Designing a minibinder for a GDSL-like lipase

An exposed strand flanked by greasy side chains poses a double chemical problem: its backbone needs hydrogen-bond partners, while the surrounding hydrocarbon needs shelter from water. Such was the site on this target, a lipase/acylhydrolase with a GDSL-like motif from Desulfosporosinus sp. BG.

Target sequence: MRSILSLNDLAKEDQFKVRLDSYLGNLKQTMKVLRSTNPNSIVIFLGLYNPYEKASNVEDIRLLNEWNYNTQQVVEEDGKGIFIPTYDLLKFNLGQYIAKDGLHPNSAGYQALANRVSKSVETIITNS

Starting binder, 64 residues: MKIYSIKIKEIIIFFPFFDGDPEAFEEAIKQLAKILHNYFDDKEADEFEERLEELLKEIKKENQ

Predicted complex (target, then binder):
């Protein structure tokens, strides 16, 4: 399945909303099952980064922000869910972090994402 | 987009994977594992490494 970041026909907002609703429904069910089997677990959910140059991709950025906002709400409603925003992580250095396809992270981009996750986990471990 | 998860102790980490460069993703996940390994005892670290290997196999298999 193509990612939300590859929805080039985003003028078809109805398709986006159908995909978002299905994704959020599946996420809610996943969180319920996870919480019932792991009552004390801390759930860390890594958000979607922004691969788009702002001037050329206003609509894609708007839909990405809507996706991240709704994902965050579902994760945080759990009570022990932590959403890690990555929207800003790569956007000022896209050439350094984004692969030739203009969408996926390259090795350095994936390493930046992993570093943010590990800093969040370190904080949880040392402060819990 | 597929979402993968890994659990270690009382922490469950969800991260999306985009169909892209699995080798670059594998390198990043191994870096994460090295950092996290330092916070767990030997048994926990062994269990984490086993789950990580299974996760990476799953990612490579599903993203051909």
């Amino acid at each position: 399945m193509r990612s939300i970041l590859s929805l080039n026909d985003l003028a078809k907002e109805d398709q986006f909303k159908v995909r978002l609703d299905s994704y959020l429904g599946n996420l809610k069910q996943t969180m319920k099952v996870l919480r019932s089997t792991n009552p004390n677990s801390i759930v860390i959910f890594l958000g979607l980064y922004n691969p788009y140059e702002k001037a050329s991709n206003v609509e894609d950025i708007r839909l990405l922000n809507e996706w991240n906002y709704n994902t965050q709400q579902v994760v945080e409603e759990d009570g022990k869910g932590i959403f890690i925003p990555t929207y800003d992580l790569l956007k000022f250095n896209l050439g350094q972090y984004i692969a030739k396809d203009g969408l996926h992270p390259n090795s350095a981009g994936y390493q930046a994402l992993a570093n943010r996750v590990s800093k969040s986990v370190e904080t949880i471990i040392t402060n819990s | 987009m597929k979402i993968y998860s890994i659990k270690i102790k009382e922490i469950i980490i969800f991260f999306p994977f985009f169909d892209g460069d699995p080798e670059a993703f594998e390198e990043a996940i191994k870096q994460l594992a090295k950092i996290l390994h330092n916070y767990f005892d030997d048994k926990e670290a062994d269990e984490f490494e086993e789950r990580l290997e299974e996760l990476l196999k799953e990612i490579k298999k599903e993203n051909q």

The binder's second strand paired with the target strand running from Ile42 to Leu46, and its first helix lay along the target helix from Ser107 to Ile125. Every complex described here was modelled, and every outcome was a prediction rather than a measurement. A script made substitutions in the binder, and each candidate was compared with the working design, the best up to that point.

1. Ala24Ile with Leu32Glu had a strongly negative predicted effect. In the binder's first helix, Ala24 had rested against target Ser107 and Tyr110, and Leu32 against target Val117 and Ser118. The candidate could not be placed reliably. Burying a carboxylate beside valine was a plausible cost, although the bulkier residue at 24 may have contributed.

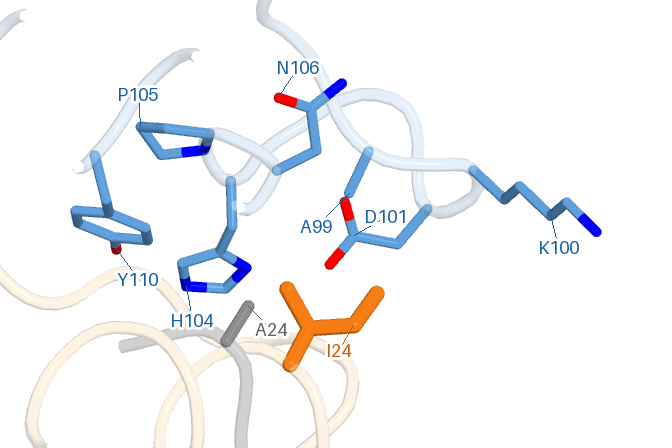
Ala24Ile near target His104, Asn106 and Tyr110, with the old side chain gray, the new one orange and target residues blue. Each close-up shows one of several predicted models, with close polar atoms joined by dashes; a bond that most other predictions lack is treated as absent in the text.

2. For Ala24Met and Glu27Ser, the predicted effect was neutral. Methionine reached target Ala99 in place of Ser107 and Tyr110. The short serine lost glutamate's hydrogen bond to target Ser107, but binder Gln31 took up that partner, perhaps compensating. The starting binder remained the working design.

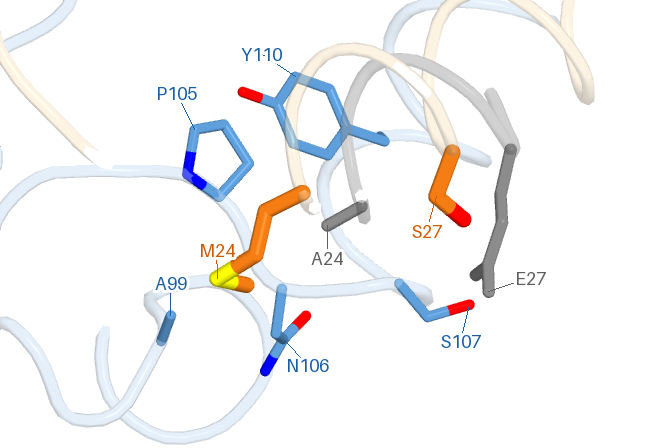
Ala24Met and Glu27Ser with target Ala99, Ser107 and Tyr110.

3. Phe14His together with Phe40Leu was also neutral in prediction. On the pairing strand, Phe14 had touched target Thr30, Leu34, Val43 and Phe45. The more polar histidine kept only Phe45 and the backbone bond to target Ile44, losing that to Leu46. Leu40 let go of target Ile125, which binder Lys9 now touched. Neither substitution was kept.

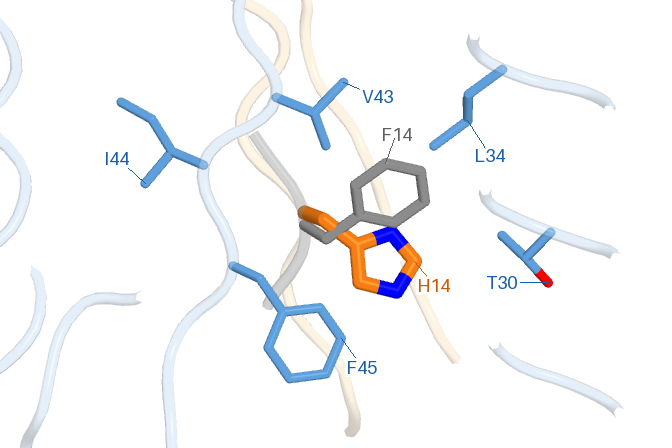
Phe14His among target Thr30, Leu34, Val43, Ile44 and Phe45.

4. Phe14Trp, Phe15Tyr, Gly20Ala and Ala24Gly gave a negative predicted effect, with no dependable arrangement of the complex. Tryptophan may have crowded the space between target Leu34 and Phe45, and tyrosine added a hydroxyl to a ring that had lain on target Leu46. Glycine also tends to weaken helices, so no single cause could be assigned.

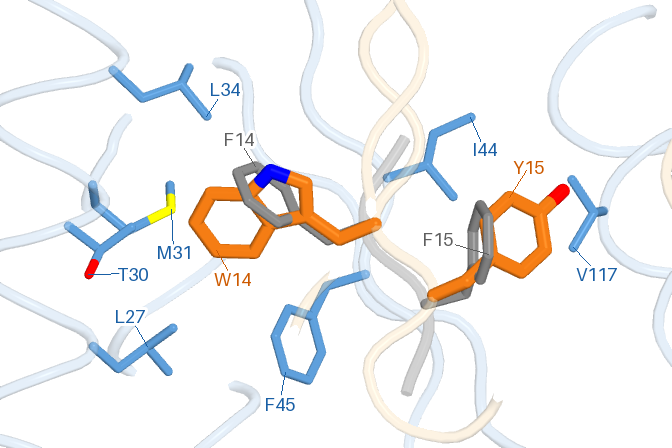
Phe14Trp and Phe15Tyr near target Leu34, Ile44, Phe45 and Val117.

5. Leu32His was tried alone, and its predicted effect was negative. Leucine had covered target Val117 and Ser118, whereas the histidine version found no well-defined position on the target. This isolated substitution suggested that a flat, polar ring suited that patch poorly, in keeping with the earlier candidate carrying glutamate there.

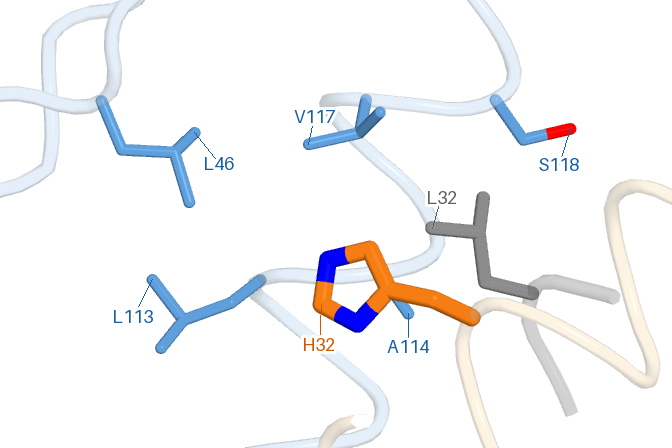
Leu32His beside target Ala114, Val117 and Ser118.

6. Ile3Phe, near the binder's amino terminus, came out neutral in prediction and was set aside. The ring touched target Tyr23 and Phe45, just as isoleucine had, while contacts with target Leu34 and Leu48 slipped elsewhere. Either hydrophobic shape apparently served.

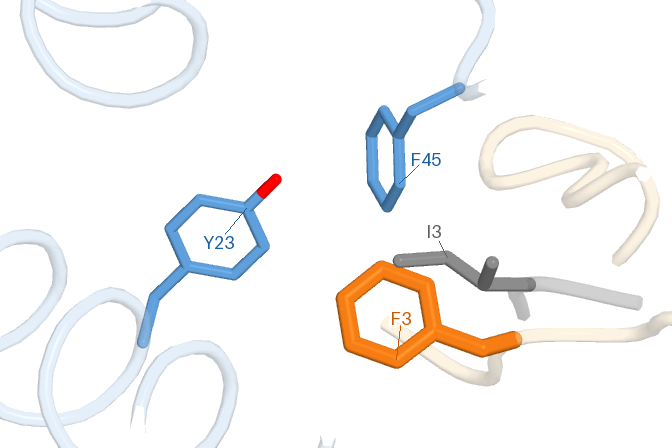
Ile3Phe with target Tyr23 and Phe45.

7. With Phe15Tyr, Phe18Glu, Phe25Tyr and Glu27Asp, the predicted effect was strongly negative, and the binding geometry was uncertain. The substitutions added polarity where binder phenylalanines had met target Leu46, Leu48 and Tyr110, and shortened the side chain that bonded to target Ser107. Their separate contributions could not be read from this candidate.

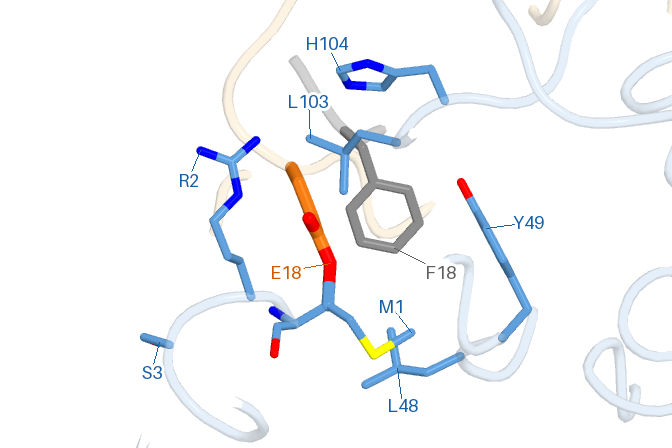
Phe18Glu near target Arg2, Leu48, Tyr49 and His104.

8. Met1Arg, Glu10Ile, Ile13Ala and Leu32Ile produced a strongly negative predicted effect and no trustworthy model of the complex. Ile13 had reached from the binder's strand to target Ile44, Val117 and Val121, so alanine probably left a hollow. Branching at 32, charge at 1 and the new hydrophobe at 10 could also have mattered.

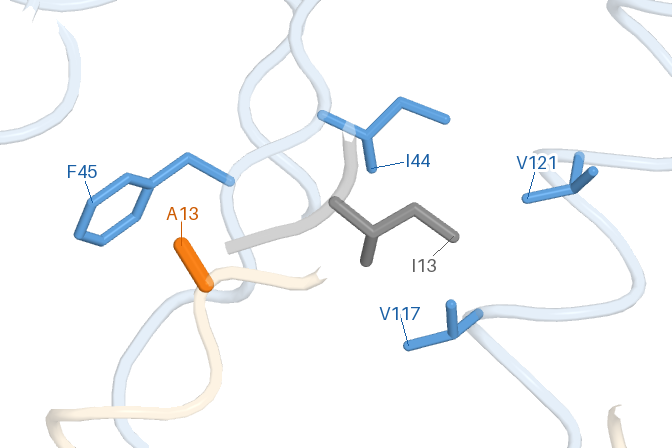
Ile13Ala, laid onto the earlier design's pose, with target Ile44, Val117 and Val121.

9. The predicted effect of Phe14Leu with Phe18Glu was positive, and this candidate became the working design. Leucine preserved phenylalanine's contacts and its backbone bonds to target Ile44 and Leu46. Glu18, in the following loop, gave up the ring's packing against target Leu5, Leu48 and Tyr49 but made a backbone hydrogen bond to target His104. Neither substitution could claim the gain alone, though Phe18Glu was evidently acceptable in different company from candidate 7.

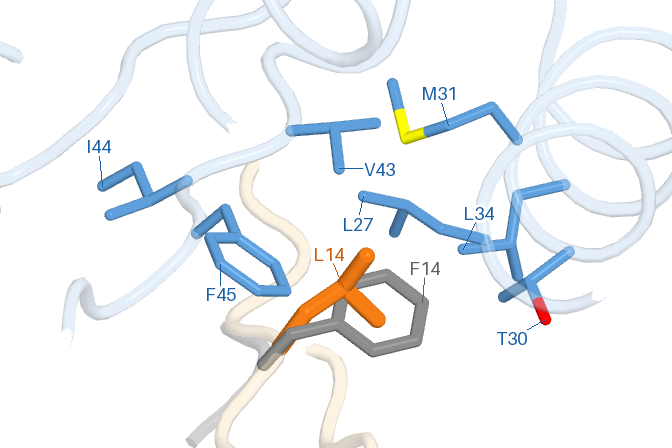
Phe14Leu among target Thr30, Leu34, Val43 and Phe45.

10. Asn38Lys, late in the binder's first helix, had a positive predicted effect and was carried forward. Asparagine had lacked a consistent partner, and lysine only grazed target Glu122. Attraction between opposite charges, or lysine's greater liking for helices, might have helped, but so faint a contact did not establish the reason.

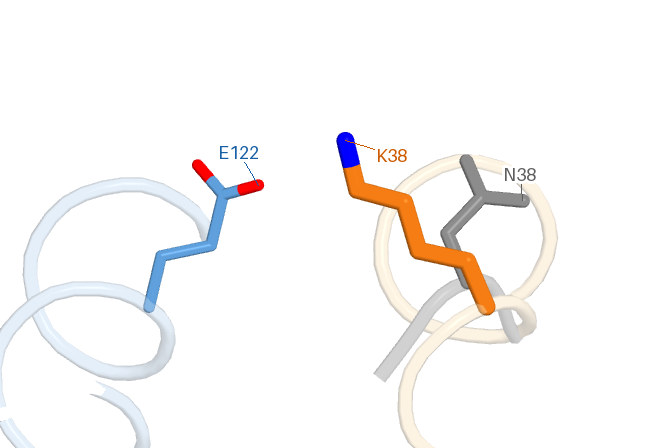
Asn38Lys with target Glu122.

11. Asp19Ile and Glu50Lys were positive in predicted effect, and both joined the working design. Asp19 had formed a salt bridge with target Arg2 and a backbone hydrogen bond to target His104. Isoleucine instead leaned on target Tyr110, while binder Glu18 took over the salt bridge and binder Pro16 and Phe17 met target Leu46. The loop seemed to gain hydrophobic cover without abandoning Arg2. Position 50 stayed off the interface, though an indirect contribution remained possible.

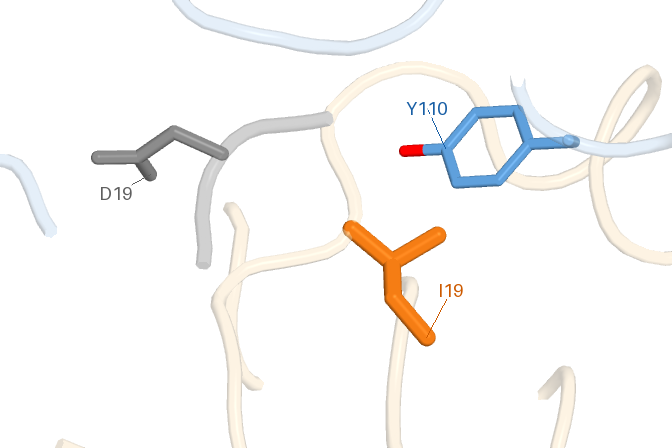
Asp19Ile with target Tyr110, the old binder laid onto the new pose.

12. Lys7Glu with Ile11Thr had a negative predicted effect. Lysine had hydrogen-bonded to target Asn38, which glutamate merely brushed. Ile11 had spanned target Ile44, Val121 and Ile124, whereas the smaller, more polar threonine reached only Ile44. Either loss could have weakened the predicted binding around this end of the paired strands.

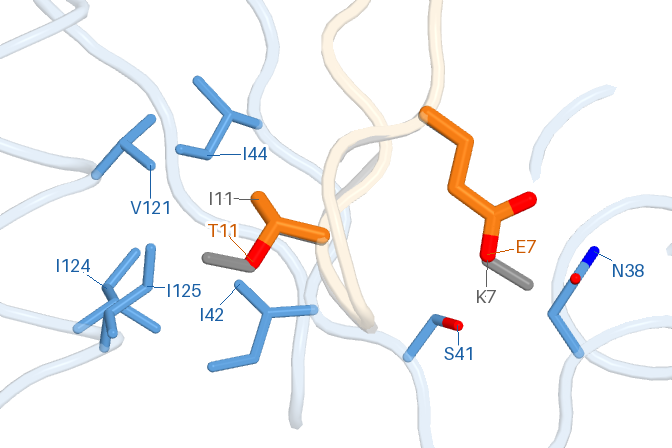
Ile11Thr and Lys7Glu with target Asn38, Ile44, Val121 and Ile124.

13. Met1Val, Asp21Trp, Ala28Thr and Tyr39Arg proved strongly negative in prediction. Arg39 formed a salt bridge with target Glu122 but lost tyrosine's packing on target Ile125. The binder also shifted: Trp21 reached target Leu46 and Val117, and Thr28 moved from target Tyr110 and Gln111 to Ala114 and Val117. Binder Ile11 and Ile13 lost target Val121 and Val117, respectively. The new contacts apparently failed to repay the disturbed packing.

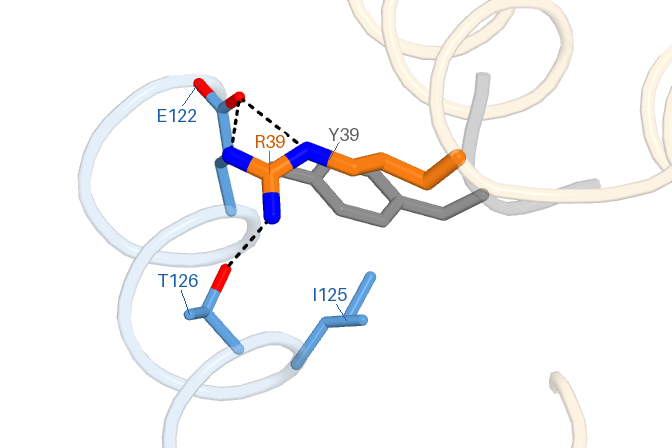
Tyr39Arg with target Glu122, Ile125 and Thr126.

14. Phe17Gln on its own gave a negative predicted effect. The loop phenylalanine had covered target Leu46, while glutamine found no lasting partner. The salt bridge from binder Glu18 to target Arg2 disappeared too. In this version of the loop, the ring may have helped hold its neighbours in place.

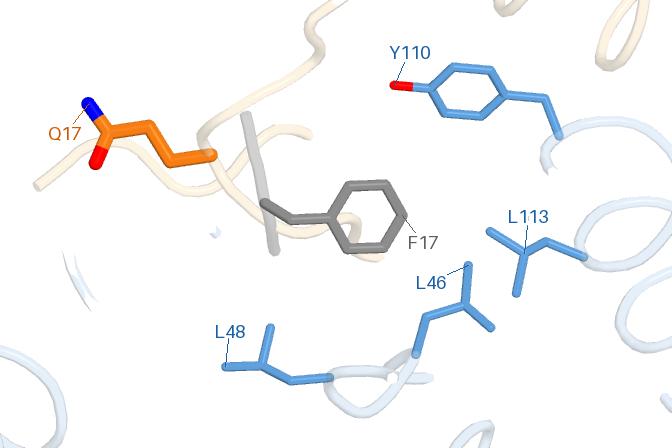
Phe17Gln near target Leu46, Leu48 and Tyr110.

15. For Leu14Val with Ala24Arg, the prediction was neutral, and the working design stood. Valine kept the backbone pairing and the contact with target Phe45 but fell short of target Leu34 and Val43. Arginine still lay against target Ser107 and Tyr110, suggesting room for a long, flexible side chain at 24.

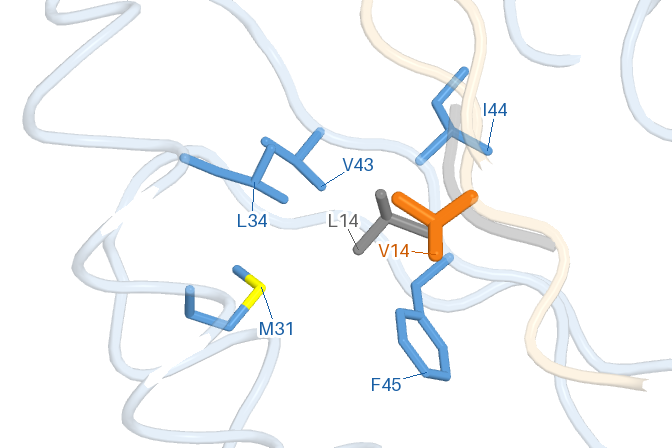
Leu14Val with target Leu34, Val43, Ile44 and Phe45.

16. Glu18Phe and Ala24Gly together had a strongly negative predicted effect. The restored phenylalanine touched target His104 but could make neither glutamate's hydrogen bond to it nor the salt bridge with target Arg2. Glycine left target Ser107 and Tyr110 almost uncovered, and binder Ile11 lost target Val121 and Ile124. Lost polar bonds and a looser helix were both plausible causes.

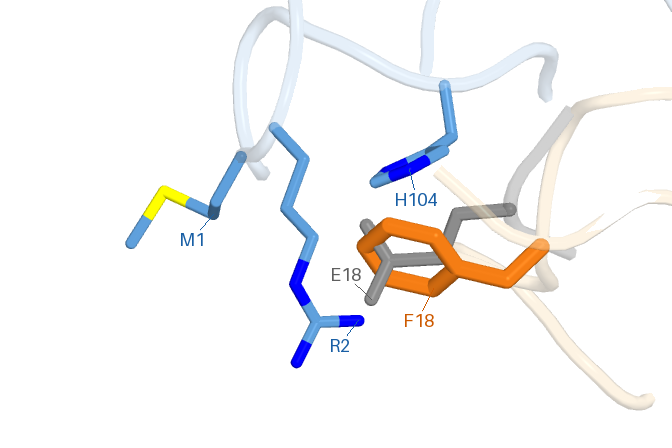
Glu18Phe with target Met1, Arg2 and His104.

17. Gly20Lys, Pro22Val, Ile29Met and Tyr39Leu yielded a positive predicted effect, and all entered the working design. Lys20 exchanged glycine's backbone bond to target Tyr110 for a salt bridge with target Asp101 and contact with His104, although binder Glu18 lost its bridge to target Arg2. Leu39 retained packing on target Glu122 and Ile125 without tyrosine's hydrogen bond, and binder Phe40 settled onto target Val121 and Ile125. Positions 22 and 29 had no stable target partners. The gain belonged to the set as a whole.

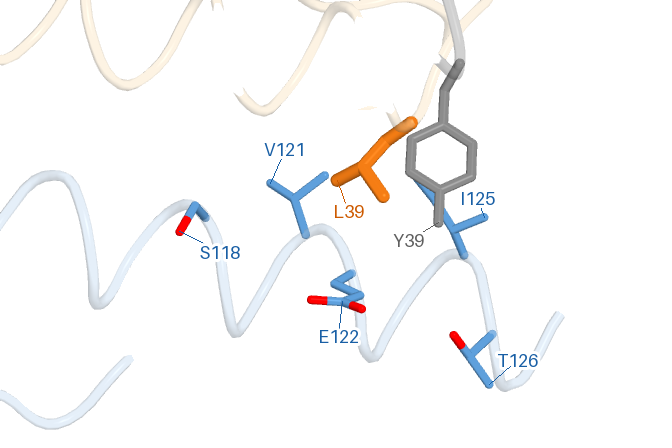
Tyr39Leu with target Val121, Glu122, Ile125 and Thr126.

18. When Ile12Phe was combined with Ile19Arg, the predicted effect was negative. Phenylalanine reproduced isoleucine's contacts with target Leu34, Asn38, Ser41 and Val43, while arginine lost the hold on target Tyr110. Hydrogen bonds to target Tyr23, Asn26 and Asn38 also vanished elsewhere. Charge at 19 or extra bulk at 12 could have been responsible.

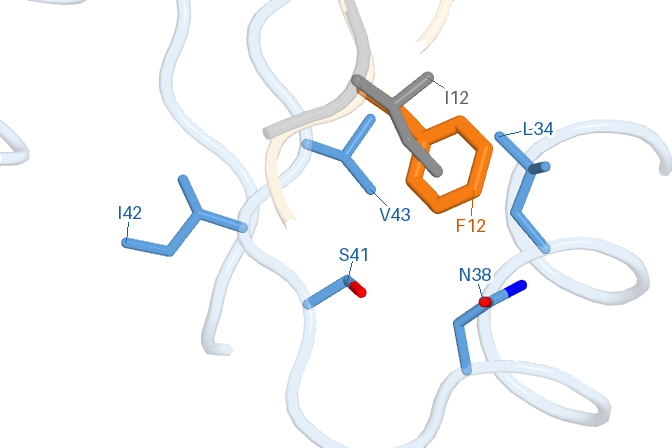
Ile12Phe with target Leu34, Asn38, Ser41 and Val43.

19. Phe17Gln with Lys60Arg was neutral in predicted effect and was not adopted. Glutamine gave up target Leu46 but kept Leu48 and gained Tyr49, while position 60 remained out of contact. Unlike in candidate 14, glutamine found partners, so its cost may have depended on the surrounding loop, which now held Lys20.

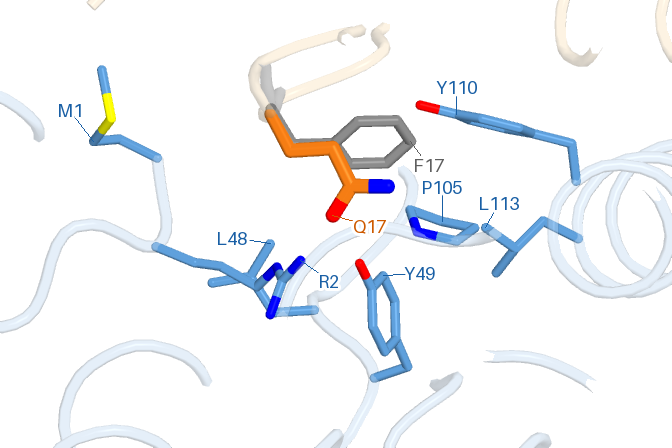
Phe17Gln near target Leu48, Tyr49 and Tyr110.

The best design overall was candidate 17, whose predicted binding was far better than the starting binder's and whose interface was modelled with confidence. It carried Phe14Leu, Phe18Glu, Asp19Ile, Gly20Lys, Pro22Val, Ile29Met, Asn38Lys, Tyr39Leu and Glu50Lys.

Final sequence: MKIYSIKIKEIIILFPFEIKDVEAFEEAMKQLAKILHKLFDDKEADEFEKRLEELLKEIKKENQ

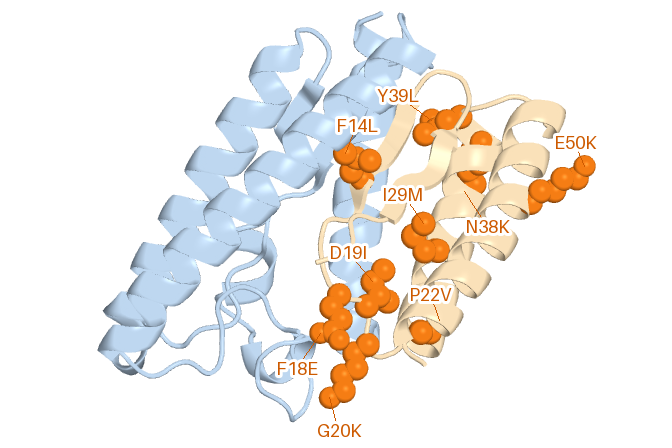
The final complex, with the target pale blue, the binder pale orange and the side chains that differ from the start as orange spheres.

The predictions favored a binder whose positions 10, 12 and 14 paired through the backbone with target Ile42, Ile44 and Leu46, with hydrophobic side chains from 11 to 15 covering that strand and its neighbouring helices. Leucine served well at 14, though some variation was tolerated. Along the binder's helix, they favored leucine at 32 against target Val117 and Ser118, and hydrophobic residues at 36, 39 and 40 over target Val121 and Ile125. Lysine at 38, near target Glu122, was the only gain traced to a single substitution.

In the connecting loop, the favored combination was mixed: Phe17 on target Leu46 and Leu48, Glu18 bonding to target His104, Ile19 on target Tyr110, and Lys20 paired with target Asp101. The clearest thing to avoid was a polar residue at 32. On weaker evidence, from combined substitutions, the predictions also disfavored smaller side chains at 11 and 13, tyrosine at 15, glycine at 24, and new contacts bought by displacing the hydrophobic core of the interface.